The target is an O-methyltransferase from Chloroflexota.

Target sequence: MDENIRTQIDQYISALYAPEDDALQQIRHAPQQHDMPAIAIAAHEGRLLQMLALSVNAKKIVEIGTLAGYSGTWLARMLPPGGVLYTVEKSSKHAEVARQSFEQAGLSNRVEVLQGDAHDILQKLAASGPYDFVFIDADKTAYAMYLNWAADNLRPGGMVAAHNALRGGRVLAPQSDDDRAMAAFNRVLAEHPQLESTIIAVGDGMAIGIKKR

Starting minibinder: MLKKYTAVLKDKDGNLVDIEEYNYYDPFAAYRKAAFDFDDPAVLEIEVYEDGKPISILYKKDDELYQKVLN

Computed backbone of the complex, before any changes:
């Protein structure tokens, strides 16, 4: 498929199913205002993520990699009353921007931004499990560890999703350490004994695993 | 509306590494596509143009990616 036609299809989907309101647009622009990279997921990827969480009736969600809170906003908006998103961010600057984003979106009572080292925070979050949905969008070389944490801490029938699984196609011929890490992650996911898995070839690739019963 | 984006990839000394062109409906798709080029350690700065006008500079600082919008 021609890259231009693929982009037009993504925009068609976004216009119909993923229109951004003022809050989402503000969050998309917040990185630039704070010297952060504007590399959040696309609107149609955010809607896909939201639909995946809905499909498993998610009430307790863990997100690894917060940035400015764009994907977290899509996830938090589907939460039922009493539901919670725990979102993990190493950078104190990014965590503060994200808290402001969630406050401006009216989501402060549904989202807990946990600033710190992901290994330490996930260890603590395990005590409050199980979880319904886990989203991974952080340091690529740690994805396998995050996947194994998710597999151990998801309820049966829960889902893990990981962004950037296809590296713009570079998983076919890796050129970087991140490309190689994601190619390896995709194999680990495909062979994981606790998960039924695939990759949804939308955007930069959304890998998913459903915890076996 | 479909727009032309140009990414001008530069090394630590400001020398041209490569030029890439994209056709996207908004700049965020161009930024995400260009961000993958920092996987090449020779690339430390990328100038992004929209229909020939400079709109952003992506750069690495302390192994973190940053972006400055051009007004």
């Amino acid at each position: 498929m021609d890259e231009n036609i693929r982009t037009q299809i993504d925009q068609y989907i976004s216009a119909l199913y993923a229109p951004e309101d003022d809050a989402l647009q503000q969050i998309r622009h917040a990185p630039q205002q704070h010297d952060m990279p504007a590399i959040a997921i696309a609107a149609h990827e955010g809607r896909l993520l939201q639909m995946l969480a809905l499909s498993v009736n998610a009430k307790k969600i863990v997100e690894i990699g917060t940035l400015a809170g764009y994907s977290g906003t899509w996830l938090a908006r589907m939460l039922p009353p009493g539901g919670v998103l725990y979102t993990v961010e190493k950078s104190s600057k990014h965590a503060e921007v994200a808290r402001q984003s969630f406050e401006q979106a009216g989501l402060s009572n549904r989202v807990e931004v946990l600033q710190g080292d992901a290994h330490d925070i996930l260890q603590k979050l395990a005590a409050s499990g199980p979880y319904d949905f886990v989203f991974i969008d952080a340091d690529k070389t740690a994805y396998a560890m995050y996947l194994n944490w998710a597999a151990d801490n998801l309820r049966p029938g829960g889902m893990v999703a990981a962004h950037n699984a296809l590296r713009g196609g570079r998983v076919l011929a890796p050129q970087s350490d991140d490309d190689r890490a994601m190619a390896a992650f995709n194999r680990v996911l495909a062979e994981h004994p606790q998960l039924e898995s695939t990759i949804i070839a939308v955007g930069d690739g959304m890998a998913i695993g459903i915890k076996k019963r | 509306m479909l727009k032309k984006y140009t990414a001008v990839l530069k090394d630590k000394d400001g020398n041209l590494v490569d030029i890439e062109e994209y056709n996207y409906y908004d700049p965020f798709a161009a930024y995400r596509k260009a961000a993958f080029d920092f996987d090449d350690p020779a690339v430390l700065e990328i100038e992004v143009y929209e229909d020939g006008k400079p709109i952003s500079i992506l750069y690495k600082k302390d192994d973190e990616l940053y972006q400055k919008v051009l007004n």

All structures and binding effects here are computed estimates that would take experiments to confirm.

Q: The starting binder, our first baseline, has no reliably modelled position on the target. Is Asp26→Gln/Phe36→Tyr predicted to make it stickier?

A: No, less sticky. Removing a loop charge and adding a hydroxyl in the first helix leaves the binder unplaced, with no dependable contacts to explain the decline.

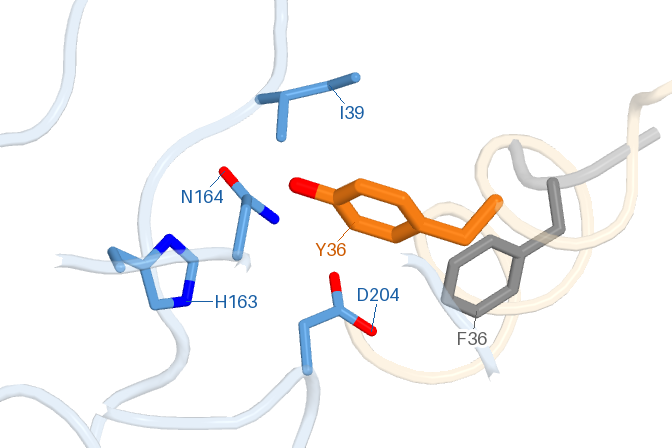
Phe36→Tyr near target Ile39, His163, Asn164 and Asp204, with the old binder overlaid on the new pose (old side chain gray, new orange, target residues blue). These views use one predicted model apiece and draw its polar contacts as dashes; the description keeps to bonds found in a majority of the models.

Q: How would you characterise the computed effect of Ala35→Gly/Asp39→Ser/Leu65→Tyr, at two helix positions and one strand position with no established partners?

A: Unfavourable: predicted binding suffers, and the position stays uncertain. Glycine may loosen the helix, but the three effects cannot be separated.

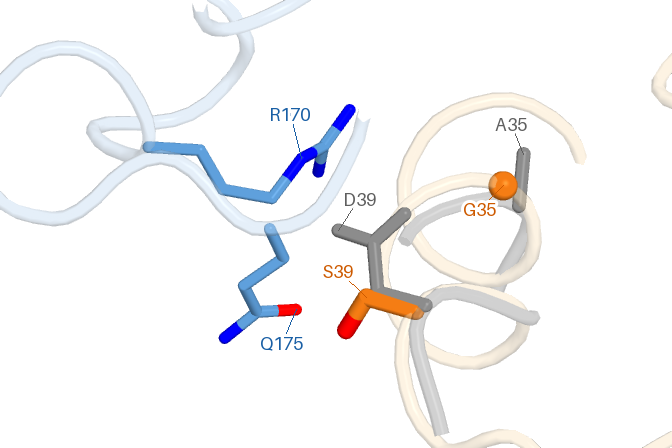
Asp39→Ser and Ala35→Gly near target Arg170 and Gln175, with the old binder overlaid on the new pose.

Q: Loop residue Leu2 and helix residue Phe36 also lack established partners. If I introduce Leu2→Met/Phe36→Met, does predicted binding go down?

A: No, it goes up sharply, and this variant becomes the baseline. The binder now has a defined position, with Met2 against target Thr7 and Met36 against target Arg167. Flexible methionine may fit where a branched chain or rigid ring does not, though either replacement could be responsible.

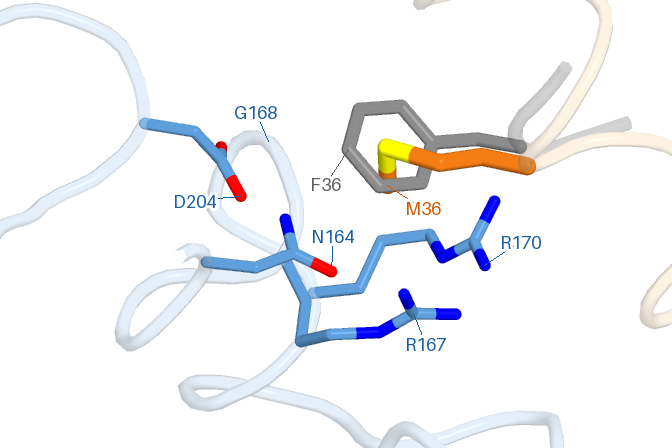
Phe36→Met near target Asn164, Arg167 and Arg170.

Q: Gln67, in the binder's last strand, pairs backbones with target Asp35, rests on Pro37 and hydrogen-bonds to the Ala38 backbone. How does Gln67→Pro compare with the baseline in predicted affinity?

A: It falls far short, with no convincing placement. Proline cannot supply glutamine's side-chain hydrogen bond to this target loop, and it may also distort the strand.

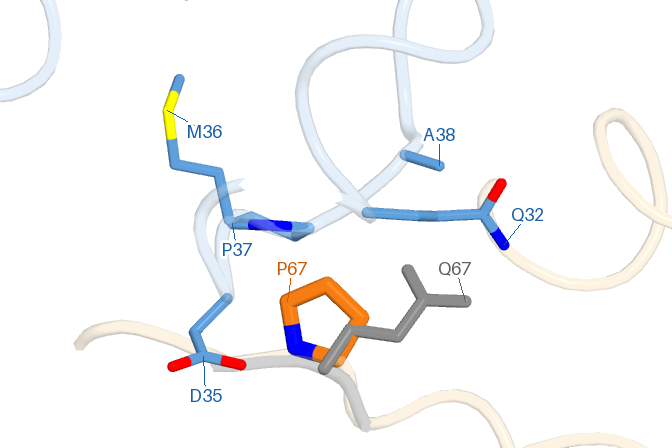
Gln67→Pro overlaid on the earlier pose, near target Asp35, Pro37 and Ala38.

Q: Binder Tyr24 grazes target Thr7, Tyr31 rests on target Ala38, and Asp37 brushes target Arg170. Is Tyr24→Phe/Tyr31→Leu/Asp37→Glu expected to make the binder stickier?

A: No, much less sticky, and its position becomes uncertain. Tyr31 has the firmest contact of the three, so losing its ring is a plausible but unproven cause.

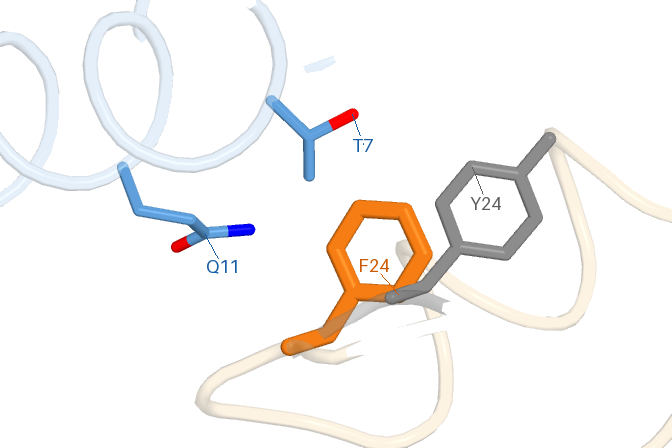
Tyr24→Phe near target Thr7 and Gln11.

Q: Binder Tyr25 covers target Thr7, Gln8 and Gln11, Phe28 lies against target Arg28, His29 and Ala38, and Met36 meets target Arg167. What is the computed effect of Tyr25→Ile/Phe28→Asp/Met36→Leu?

A: Strongly unfavourable: predicted binding suffers and no reliable interface remains. Two broad rings disappear together, and a small, charged aspartate probably replaces phenylalanine's packing poorly.

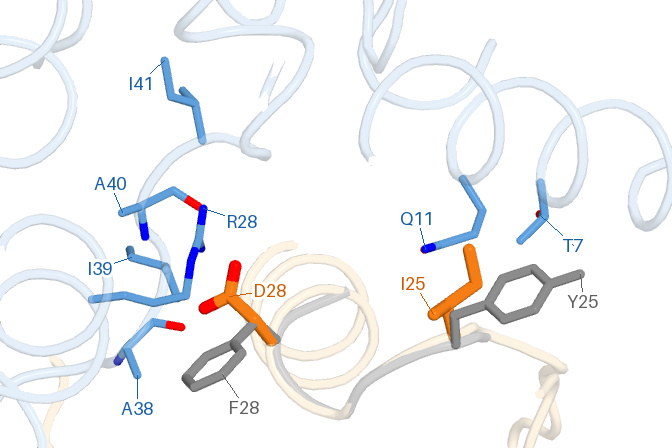
Phe28→Asp and Tyr25→Ile overlaid on the earlier pose, near target Thr7, Gln11, Arg28 and Ala38.

Q: Phe28 and Tyr31, a turn apart in the binder's helix, both touch target Ala38. If I introduce Phe28→Ile/Tyr31→Arg, does predicted binding go down?

A: Yes, it drops steeply, and the binder cannot be placed. Ala38 offers a small nonpolar surface that two rings may cover better than a branched chain and a charged one.

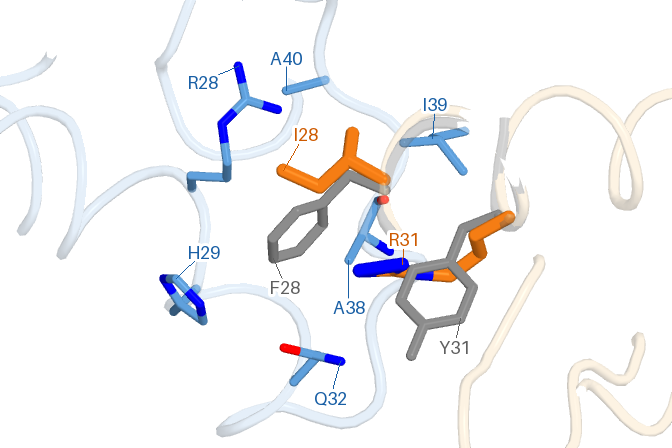
Phe28→Ile and Tyr31→Arg overlaid on the earlier pose, near target Arg28, His29 and Ala38.

Q: The binder's helix residue Arg32 lies along target Ile39, Ile41 and Ala42 and hydrogen-bonds to the Ala40 backbone, close to the like charge of target Arg28. How does Arg32→Phe compare in predicted affinity?

A: It falls well below the baseline and loses its defined position. Arginine's slender stem and hydrogen-bonding tip apparently outweigh any repulsion. Phenylalanine suits nonpolar neighbours in principle, but its ring cannot make that bond.

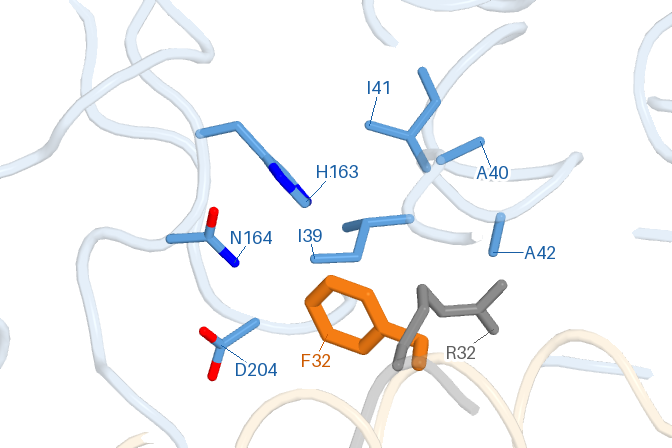
Arg32→Phe near target Ile39, Ala40, Ile41 and Ala42.

Q: Binder Gln67 contacts target Asp35, Pro37 and Ala38. Is Gln67→Asn predicted to make the binder stickier?

A: No, far less sticky, with no dependable placement. Asparagine keeps the amide but is one carbon shorter, which suggests that reaching the Ala38 backbone matters as much as polarity.

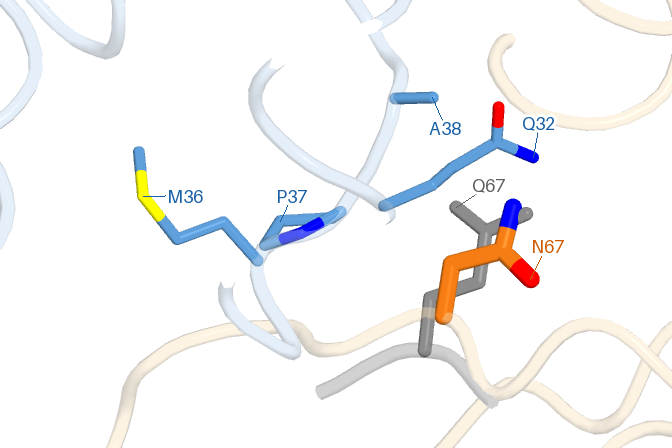
Gln67→Asn overlaid on the earlier pose, near target Gln32, Pro37 and Ala38.

Q: Binder Arg32 follows the target loop from Ile39 to Ala42, Met36 touches target Arg167, and Val69 touches target Gln32. How would you characterise Arg32→Met/Met36→Glu/Val69→Tyr?

A: Very unfavourable: predicted binding suffers and the interface is unresolved. Like phenylalanine, methionine lacks Arg32's hydrogen-bonding tip, a possible shared cause. A negative charge at position 36, near the target's arginines, does not rescue the combination.

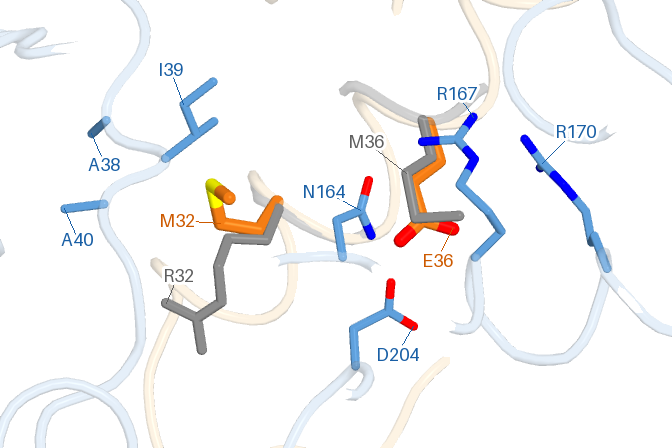
Arg32→Met and Met36→Glu overlaid on the earlier pose, near target Ile39, Ala40, Arg167 and Arg170.

Q: Binder Tyr25 spans target Thr7, Gln8 and Gln11, Met36 meets target Arg167, and Tyr66 skims target Asp35. If I introduce Tyr25→Asp/Met36→Leu/Tyr66→Arg, does predicted binding go down?

A: Yes, it drops heavily, although the binder stays docked. Leu36 keeps the Arg167 contact and its backbone bonds to target Arg170, while binder Asp39 gains contact with target Asp178. However, Asp25 reaches only Gln11, Arg66 sits near the positive target Lys93, and Gln67 loses its backbone bond to Asp35. Reduced packing and charge repulsion may both contribute.

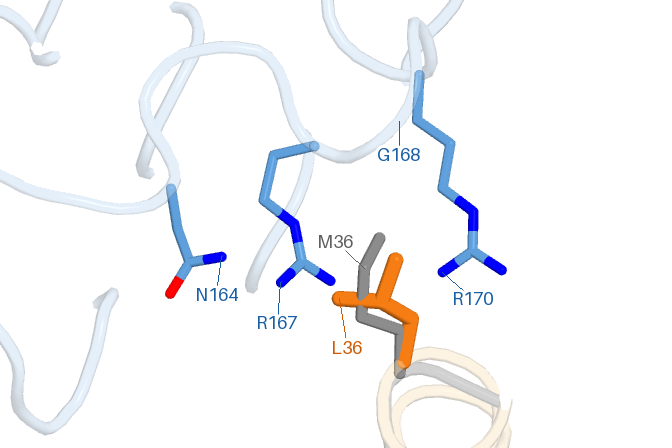
Met36→Leu near target Asn164, Arg167 and Arg170.

Q: Binder Tyr25 and Phe28 rest on target helices, and Gln67 holds the target loop around Pro37. How does Tyr25→Asp/Phe28→Leu/Gln67→Phe compare in predicted affinity?

A: It trails the baseline badly and finds no clear position. Losing the Gln67 amide could be enough, given the earlier single replacements there, but two rings vanish too.

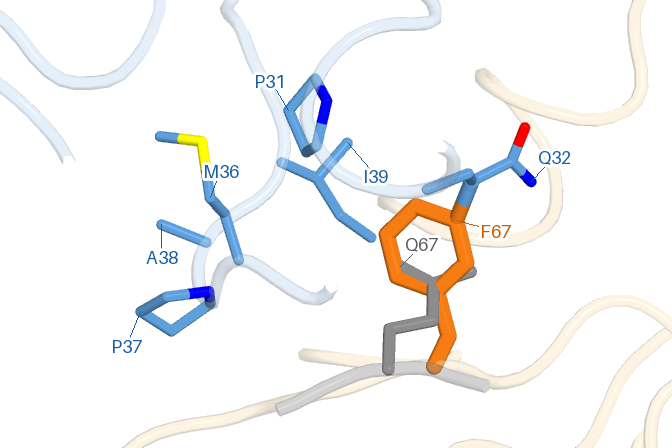
Gln67→Phe near target Gln32, Pro37 and Ala38.

Q: Tyr66, in the binder's last strand, makes only glancing contact with target Asp35. Is Tyr66→His predicted to make the binder stickier?

A: Yes, stickier, and it becomes the baseline. His66 packs against Asp35 and hydrogen-bonds to both its side chain and its backbone. The compact ring probably places its nitrogens where tyrosine's distant hydroxyl cannot sit. Gln67's backbone bond to Asp35 disappears, so that bond seems dispensable here.

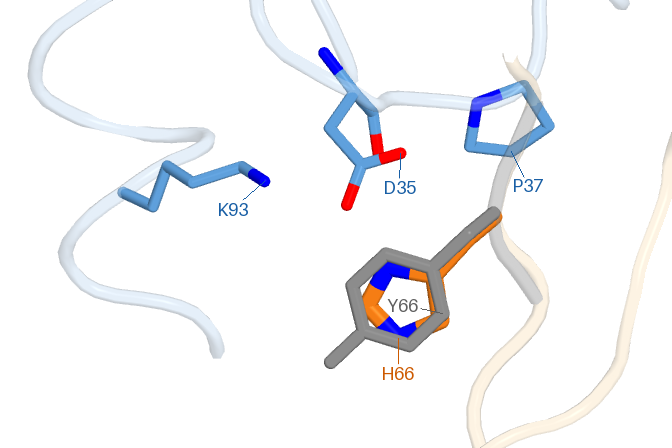
Tyr66→His near target Asp35, Pro37 and Lys93.

Q: Binder Met36 now lies against target Arg167 and Arg170, with a backbone bond to the latter, and strand residue Tyr59 hydrogen-bonds to target Asp35. What is the computed effect of Met36→Val/Tyr59→Gln?

A: Highly unfavourable: predicted binding suffers. Val36 only brushes Arg170 and Gln59 has no lasting partner, though binder Gln67 gains contact with target Gln32. Both new side chains are probably too short for the old contacts.

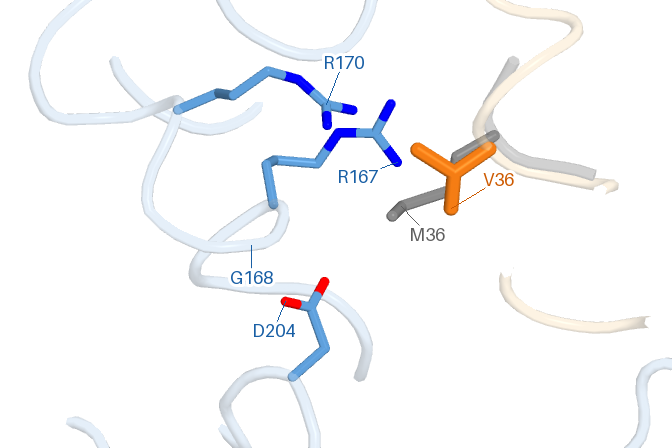
Met36→Val near target Arg167 and Arg170.

Q: Binder Lys4 has no steady partner, while Tyr25 and Phe28 cover the patches around target Gln8 and His29. If I introduce Lys4→Thr/Tyr25→Leu/Phe28→Asn, does predicted binding go down?

A: Yes, it drops a long way, and the docking becomes unreliable. Losing the two rings is a likelier cause than changing Lys4.

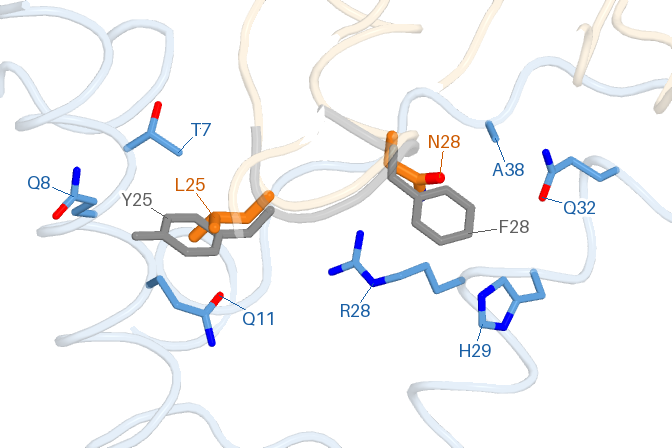
Phe28→Asn and Tyr25→Leu near target Thr7, Gln8, Gln11, Arg28 and His29.

Q: The binder's loop residue Asp40 makes no consistent target contact. How does Asp40→Asn compare in predicted affinity?

A: It matches the baseline closely and is not kept. Asn40 also stays clear of the target, which probably explains why the charge matters little. Elsewhere, binder Met2 picks up target Gln8.

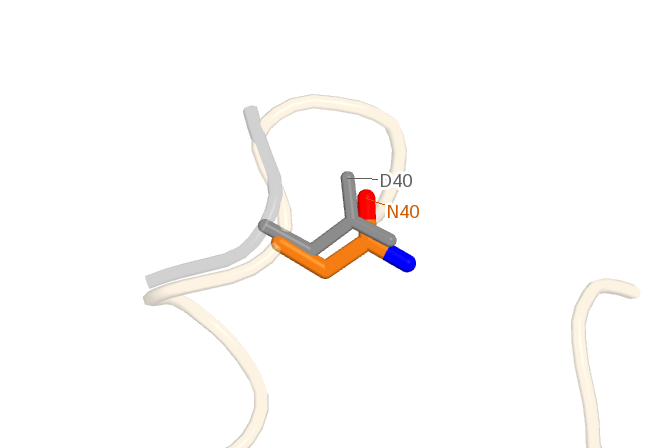
Asp40→Asn, with no target residue close enough to draw.

Q: Binder Asp37 now forms a salt bridge with target Arg170, Ala42 has no regular partner, and Val69 touches target Gln32. Is Asp37→Leu/Ala42→Lys/Val69→Pro expected to make the binder stickier?

A: Yes, stickier, and all three replacements enter the baseline. Neither Leu37 nor Lys42 holds a target contact, so the salt bridge is gone. Pro69 still meets Gln32, which gains hydrogen bonds from binder Ser56 and Gln67. Proline may help position the strand for this network, but no variant tests it alone.

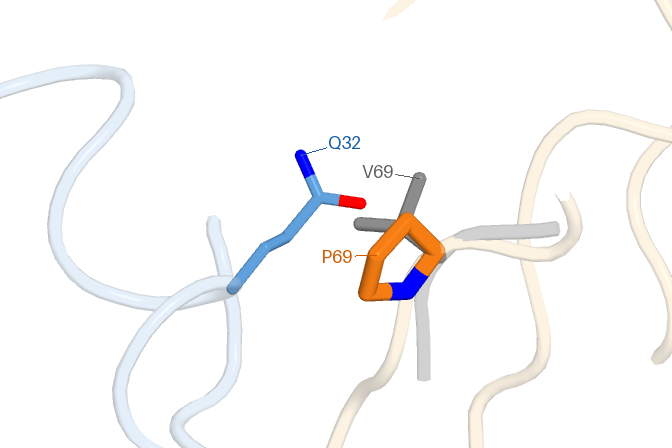
Val69→Pro beside target Gln32.

Q: Binder Tyr25 and Phe28 still rest on target helices, and Arg32 bonds to the target's Ala40 backbone. How would you characterise Tyr25→Trp/Phe28→Leu/Arg32→Phe?

A: Severely unfavourable: predicted binding suffers and no clear placement survives. Arg32→Phe was already costly alone, so this says little about tryptophan at position 25.

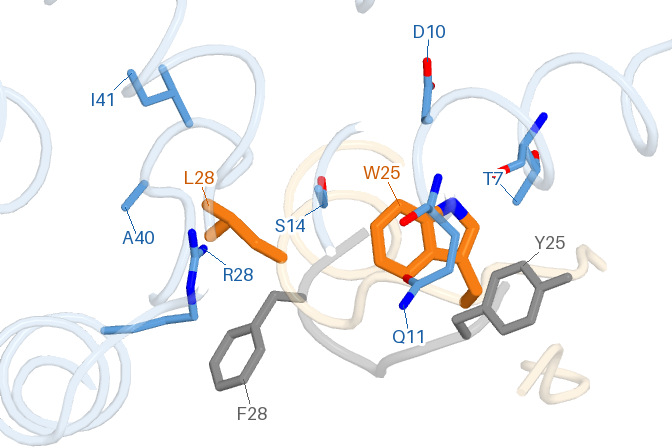
Tyr25→Trp and Phe28→Leu overlaid on the earlier pose, near target Thr7, Gln11 and Arg28.

The best design carries Leu2→Met/Phe36→Met/Asp37→Leu/Ala42→Lys/Tyr66→His/Val69→Pro. It has a confidently modelled interface and is predicted to bind far better than the start.

Final sequence: MMKKYTAVLKDKDGNLVDIEEYNYYDPFAAYRKAAMLFDDPKVLEIEVYEDGKPISILYKKDDELHQKPLN

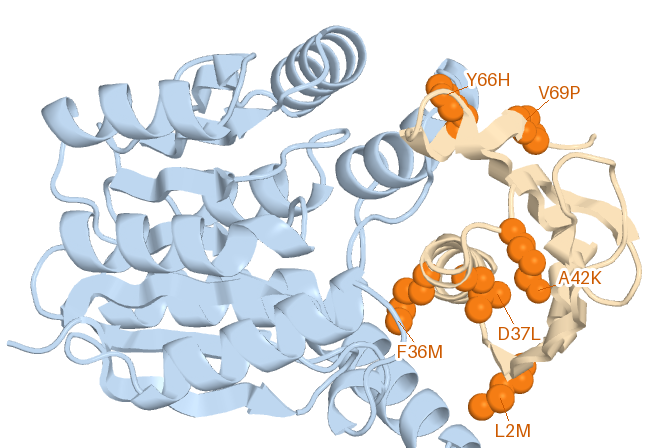
The final complex, with the target pale blue, the binder pale orange and side chains that differ from the start as orange spheres.

Q: What do the predictions favour in a binder for this target?

A: Along the target loop from Asp35 to Ala42, they favour precisely placed hydrogen bonds. Binder Arg32 and Gln67 reach its backbone, and His66 and Tyr59 bond to Asp35. Single replacements support arginine at 32, glutamine at 67 and histidine at 66. Nearby, Ser56, Gln67 and Pro69 surround target Gln32.

They also favour aromatic rings at binder positions 25, 28 and 31, covering the target's first helix, Arg28, His29 and Ala38, although that evidence comes from combined replacements. Flexible methionines suit position 2, beside target Thr7, and position 36, against target Arg167 and Arg170. Binder Asp39 forms salt bridges with both arginines.

The changes to avoid are removing Arg32's polar tip, shortening Gln67, shrinking the rings or Met36, and probably placing a positive charge near target Lys93. Positions 37, 40 and 42 appear more tolerant.